# Side-chain swaps in a nanobody against a Blastococcus anti-sigma factor antagonist

The nanobody covered a patch of the Blastococcus anti-sigma factor antagonist made up of one face of a helix, the loop following it, and the neighboring strands with their connecting turn. All structures and binding outcomes here were computed, and none was measured.

Target sequence: MDRTQTRDSGDTSGVRQFVADDLLGVEVAPSNGGAMVTVSPTGEVDFLTAAVLRSALLSCLQPPCTHVIVDLDEVTFLNCAGLTVLAEARHLAEADGIRLTLRGGQLAVRRPLQLTGLWARLTASPG

Starting nanobody: QVQLVESGGGLVQAGGSLRLSCAASGFTLSTYDVRWYRQAPGKEREWVAAINIILGGTYYADSVKGRFTISRDNAKNTVYLQMNSLKPEDTAVYYCNVSRRGLYSYGENYWGQGTQVTVSA

Numbering runs sequentially along each chain and follows no antibody scheme. Every swap was in the binder, and each mutant was built on and compared with the best design so far, initially the starting nanobody.

## I53→W and L103→V

I53 in CDR2 grazed target R16, and L103 in CDR3 packed on A51 of the target helix. According to the prediction, the pair made the binder far worse at holding the target. No reliable pose emerged. Tryptophan may have been too bulky or valine too short, but the effects could not be separated.

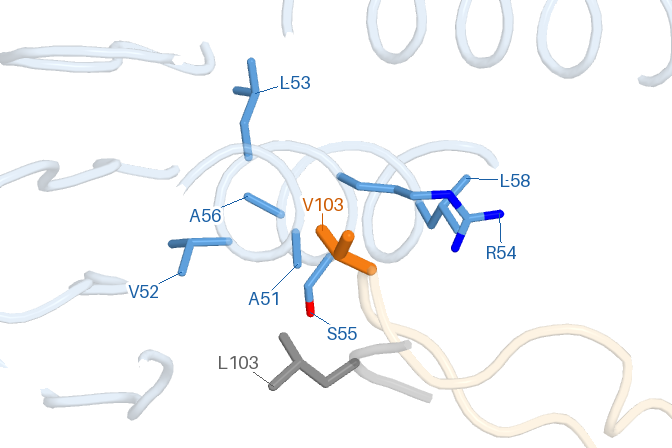
L103→V overlaid on the earlier pose near target A51, V52 and S55, with the old side chain gray, the new one orange and target residues blue. The close-ups each come from a single predicted structure, whose polar contacts are dashed; the text follows the consensus of the predictions, so the two can differ.

## S99→Q and R101→H

In CDR3, S99 hydrogen-bonded to target Q62 and R101 lay against target L58. With both swaps included, the binder was predicted to underperform the starting design. Its placement became uncertain. Glutamine may have overshot serine's short hydrogen bond, or histidine may have fitted poorly against the leucine.

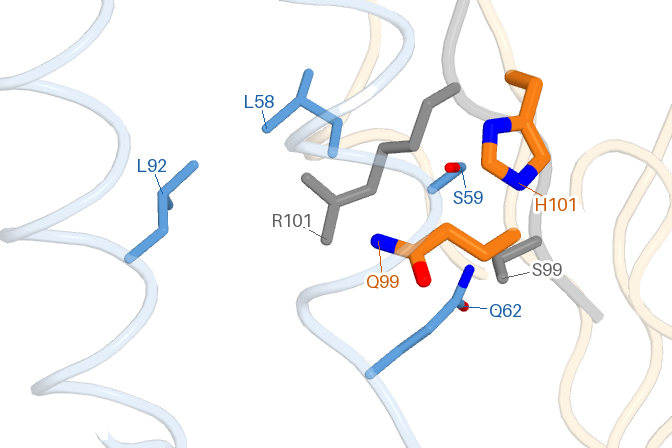
R101→H and S99→Q beside target L58, S59 and Q62.

## R101→I

Here only R101, the arginine resting on target L58, was changed. The computed verdict was that the swap stabilized binding, and it was carried forward. I101 packed on the same leucine, probably offering it a compact hydrophobic partner without bringing a charge along.

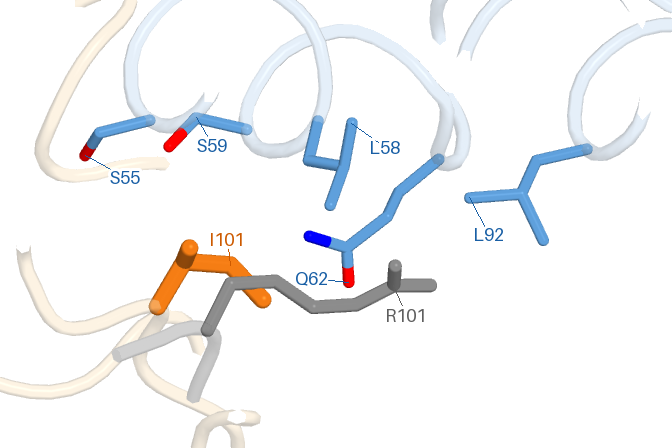
R101→I near target S55, L58 and Q62.

## L29→I and L103→P

L29 in CDR1 had no lasting target contact, while L103 now touched target A51 and V52. What the pair did, in the model, was leave binding about as it was, and neither swap was kept. I29 stayed off the target, and P103 added target S55 to the two earlier contacts. The pose shifted and binder R35 lost its packing on target P63, so gain and loss may have cancelled.

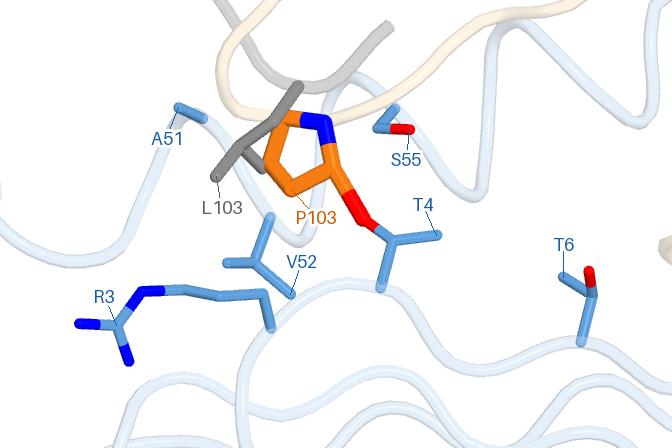
L103→P beside target A51, V52 and S55.

## I53→M

In the best design so far, I53 hydrogen-bonded through its backbone to target R16. Engineered into that design, methionine greatly loosened predicted binding and left no dependable pose. The contacts did not explain this, since methionine has the same backbone. Isoleucine may have helped shape CDR2.

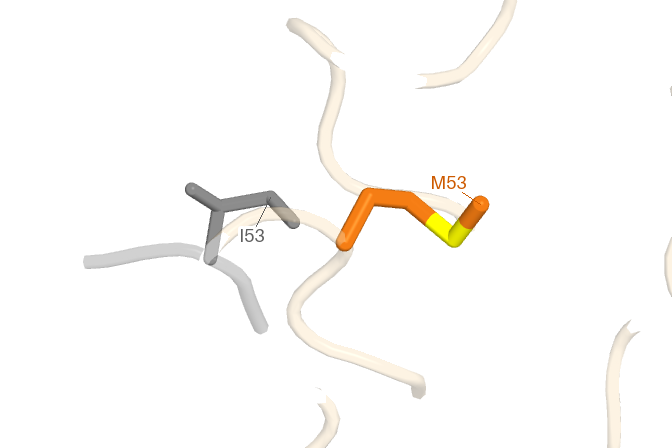
I53→M overlaid on the earlier pose, with no target residue close enough to draw.

## S99→D, I101→A, G102→S and S105→R

In CDR3, S99 hydrogen-bonded to target Q62, I101 packed on target L58, and G102 and S105 brushed target S55 and R54, respectively. Together the swaps were expected to weaken binding severely. The mutant could not be placed with confidence. Alanine offered less hydrophobic surface and the new arginine might have repelled target R54, but no single cause was isolated.

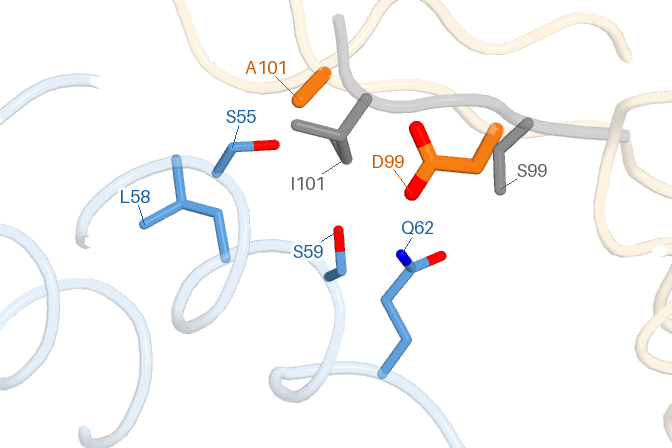
I101→A and S99→D overlaid on the earlier pose near target L58 and Q62.

## D33→N and G56→D

D33 in CDR1 lightly touched target Q62, and G56 in CDR2 lightly touched target R16. The prediction had this mutant holding the target far less well, with no trustworthy pose. Such faint contacts hardly accounted for the loss, although replacing glycine can strain a turn.

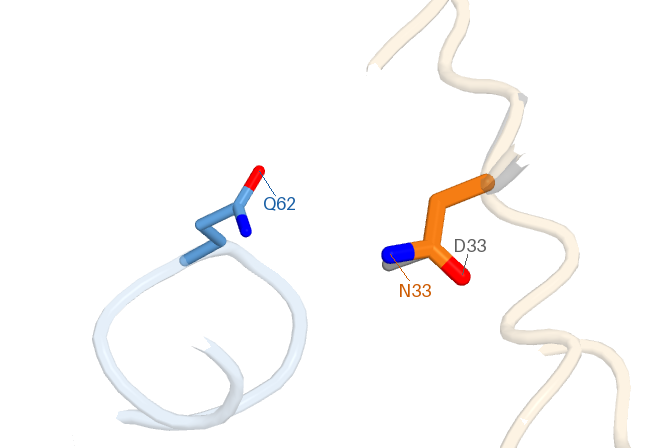
D33→N overlaid on the earlier pose beside target Q62.

## L29→I, I54→L, I101→R and L103→A

L29 lay off the interface. I54 in CDR2 packed on target F18 and S59 and made a backbone hydrogen bond to target R16. I101 rested on target L58, and L103 on target A51 and V52. Carrying all four swaps, the binder was predicted to trail the best design so far.

In a shifted pose, I29 remained uninvolved, and L54 kept the old contacts while also packing on target R16. R101 only skimmed target S55, and A103 traded its packing for a backbone hydrogen bond to target R54. Lost hydrophobic cover on the helix was a plausible cause, in line with the earlier R101→I result.

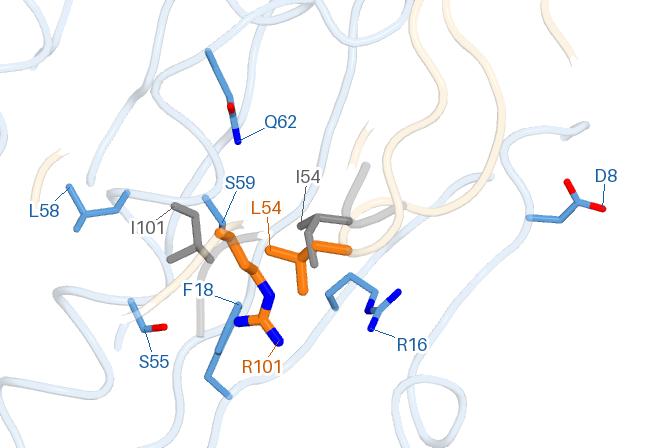
I54→L and I101→R near target R16, F18, S55 and L58.

## R35→N and Y104→R

R35 in CDR1 packed on target Q62 and P63, hydrogen-bonding to Q62 and to the P63 backbone. Y104 in CDR3 packed on target A51. The modelled verdict was strongly destabilizing, and no clear pose remained. Asparagine probably lacked arginine's reach, though replacing the aromatic ring with a charge could also have contributed.

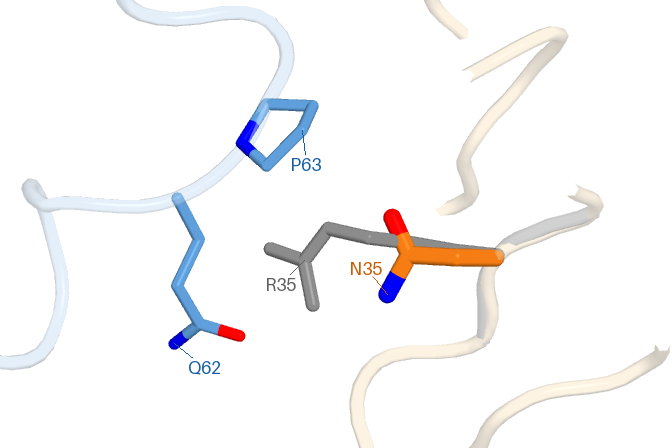
R35→N overlaid on the earlier pose beside target Q62 and P63.

## T31→I, N52→M, G102→V and L103→P

T31 in CDR1 made no steady contact, and N52 in CDR2 grazed target P63 and P64. G102 brushed target S55, and L103 packed on target A51 and V52. The set boosted predicted binding, and all four swaps were carried forward.

M52 packed on target P64, a nonpolar ring well suited to methionine, and P103 covered target A51, V52 and S55. I31 stayed clear, and V102 still only brushed target S55. Binder Y104 gained a hydrogen bond to the target L48 backbone, while binder S99 lost its bond to target Q62. Added packing and a stiffer CDR3 may have helped, but proline had brought no gain alongside L29→I, and no swap could take the credit alone.

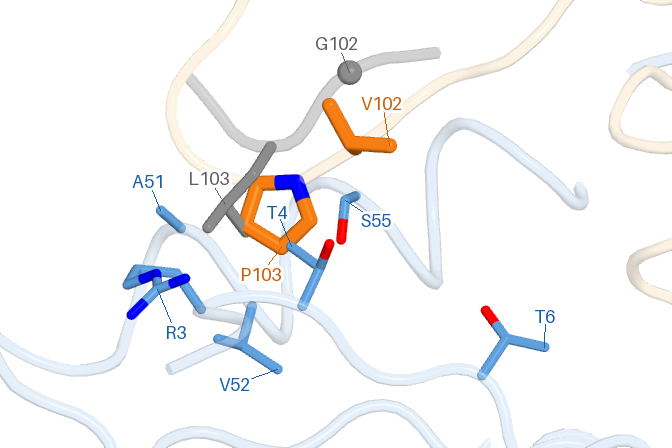
L103→P and G102→V beside target A51, V52 and S55.

## Y59→N

Y59 in CDR2 lay against target G33, G34 and P64. Introduced into the best design so far, asparagine sharply loosened computed binding, and no convincing pose was found. Glycines expose flat backbone, and proline stacks well on aromatic rings, so a small amide probably could not cover this surface.

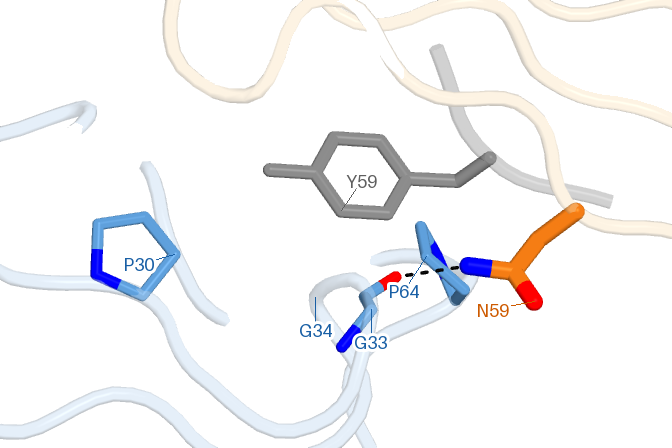
Y59→N near target G33, G34 and P64.

## Y104→M

Y104 packed on target A51 and hydrogen-bonded to the target L48 backbone. The swap was expected to weaken binding. M104 kept the packing but lost the hydrogen bond, and a new one from the binder's S105 backbone to target R54 did not make up the difference. Tyrosine's combination of ring and hydroxyl seemed to suit this spot better than a flexible nonpolar chain.

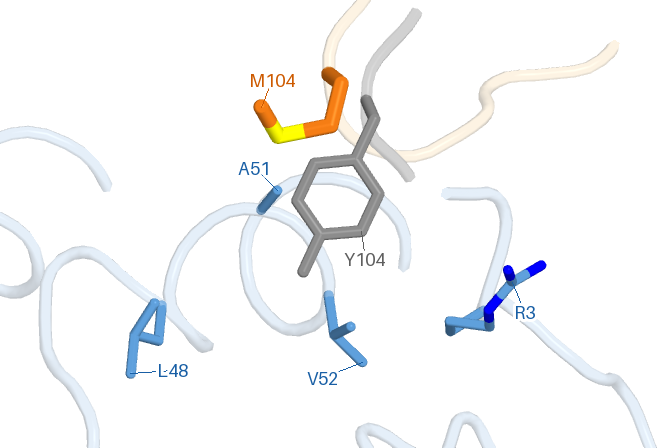
Y104→M beside target L48, A51 and V52.

## R35→E

R35 still packed on target Q62 and hydrogen-bonded to both Q62 and the P63 backbone. By the prediction, glutamate left the binder far worse at holding the target, without a credible pose. Shorter and negatively charged, it could not donate a hydrogen bond to a backbone carbonyl, which likely cost the binder an anchor.

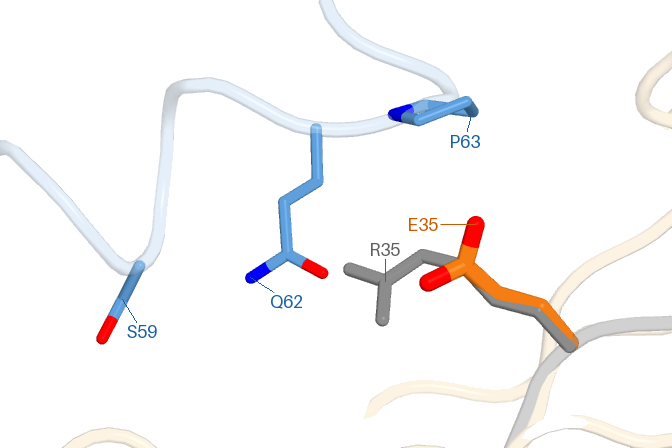
R35→E overlaid on the earlier pose near target S59, Q62 and P63.

## T58→P and G107→A

Neither T58 in CDR2 nor G107 in CDR3 touched the target consistently. With both swaps present, the binder was predicted to outbind the best design so far, and both were kept. The new residues made no steady contact either. Binder L55, however, gained packing on target V28 and C60 while leaving P64, and binder I54 left target S59. The effect looked indirect, perhaps from less flexible loops seating L55 more snugly.

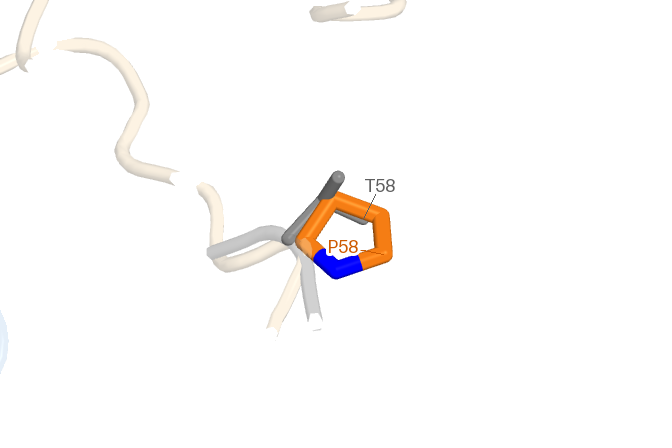
T58→P, with no target residue close enough to draw.

## I53→T, I54→L, I101→R and Y104→D

By now I53 had no steady contact, I54 packed on target F18, and I101 packed on target S55 and L58. Y104 covered target A51 and V52 and bonded to the L48 backbone. The computed verdict was heavily destabilizing.

The pose moved. T53 grazed target R16, L54 kept target F18 and added a backbone bond to R16, and R101 packed only on target L58. D104 made no steady contact. Binder P103 came off target A51 and V52, and binder V102 lost a backbone bond to target S55, although binder S99 regained its bond to target Q62. The two charged residues may have loosened CDR3 from the helix, but T53 could have shared the blame.

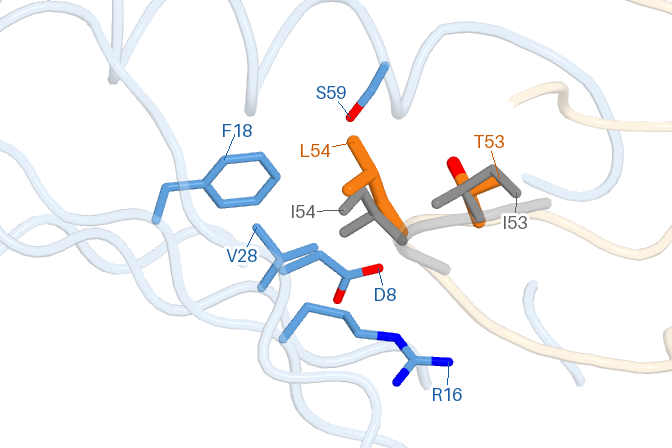
I54→L and I53→T near target R16 and F18.

## R35→Q and L55→H

R35 held target Q62 and the P63 backbone, while L55 in CDR2 nestled among target V28, P30, V37 and C60. The pair cut predicted binding drastically, leaving the pose unresolved. Glutamine lacked arginine's length and charge, and histidine brought a polar ring to a hydrophobic patch, so either could have been responsible.

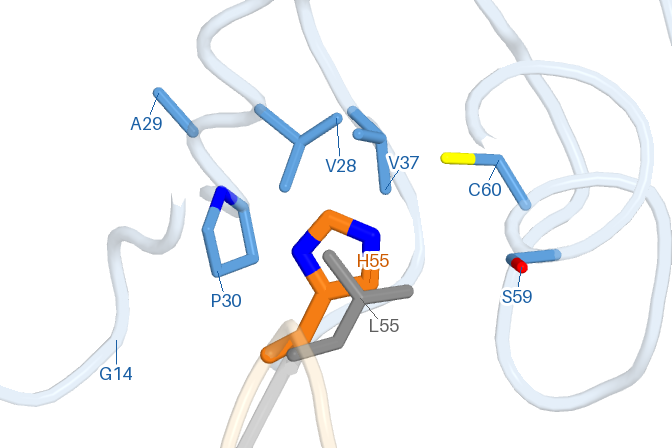
L55→H overlaid on the earlier pose among target V28, P30, V37 and C60.

## The final design and what the target wants

The best design overall carried T31→I, N52→M, T58→P, R101→I, G102→V, L103→P and G107→A. It had a confidently modelled interface and was predicted to bind far better than the start.

Final nanobody: QVQLVESGGGLVQAGGSLRLSCAASGFTLSIYDVRWYRQAPGKEREWVAAIMIILGGPYYADSVKGRFTISRDNAKNTVYLQMNSLKPEDTAVYYCNVSRIVPYSYAENYWGQGTQVTVSA

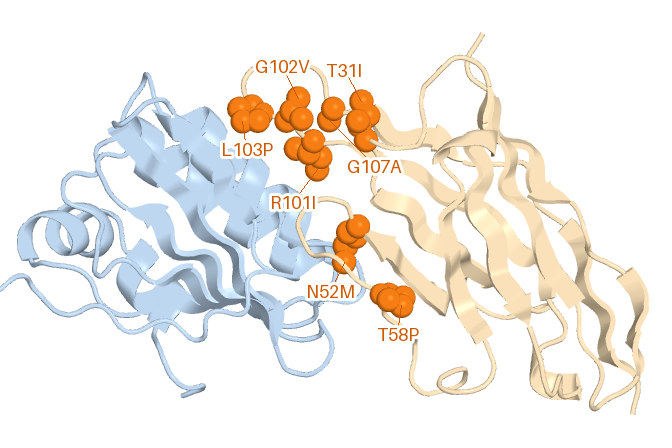
The whole final complex, with the target pale blue, the binder pale orange and side chains differing from the start as orange spheres.

Along the target helix, the predictions favored a largely nonpolar CDR3. Binder I101 covered target S55 and L58, P103 covered target A51, V52 and S55, and V102 bonded to target S55 through its backbone. Binder Y104 added both packing and a hydrogen bond to the target L48 backbone.

At the target's Q62–P64 loop, they favored a long hydrogen-bond donor, binder R35, surrounded by aromatic and hydrophobic packing from binder M52 and framework residues Y37 and W47. Binder Y59 spanned target P64 and the G33–G34 turn. On the strands, aliphatic side chains carried the contact, with binder I54 on target F18 and binder L55 among target V28, P30, V37 and C60.

Single swaps argued most clearly against glutamate at binder position 35, methionine at 53 or 104, asparagine at 59 and arginine at 101. Combined swaps also cautioned against charge at binder position 104 and polarity at 55. Every mutant that replaced binder R35 or I53 was predicted to bind far worse, so the predictions favored keeping both, even though I53 itself made little contact.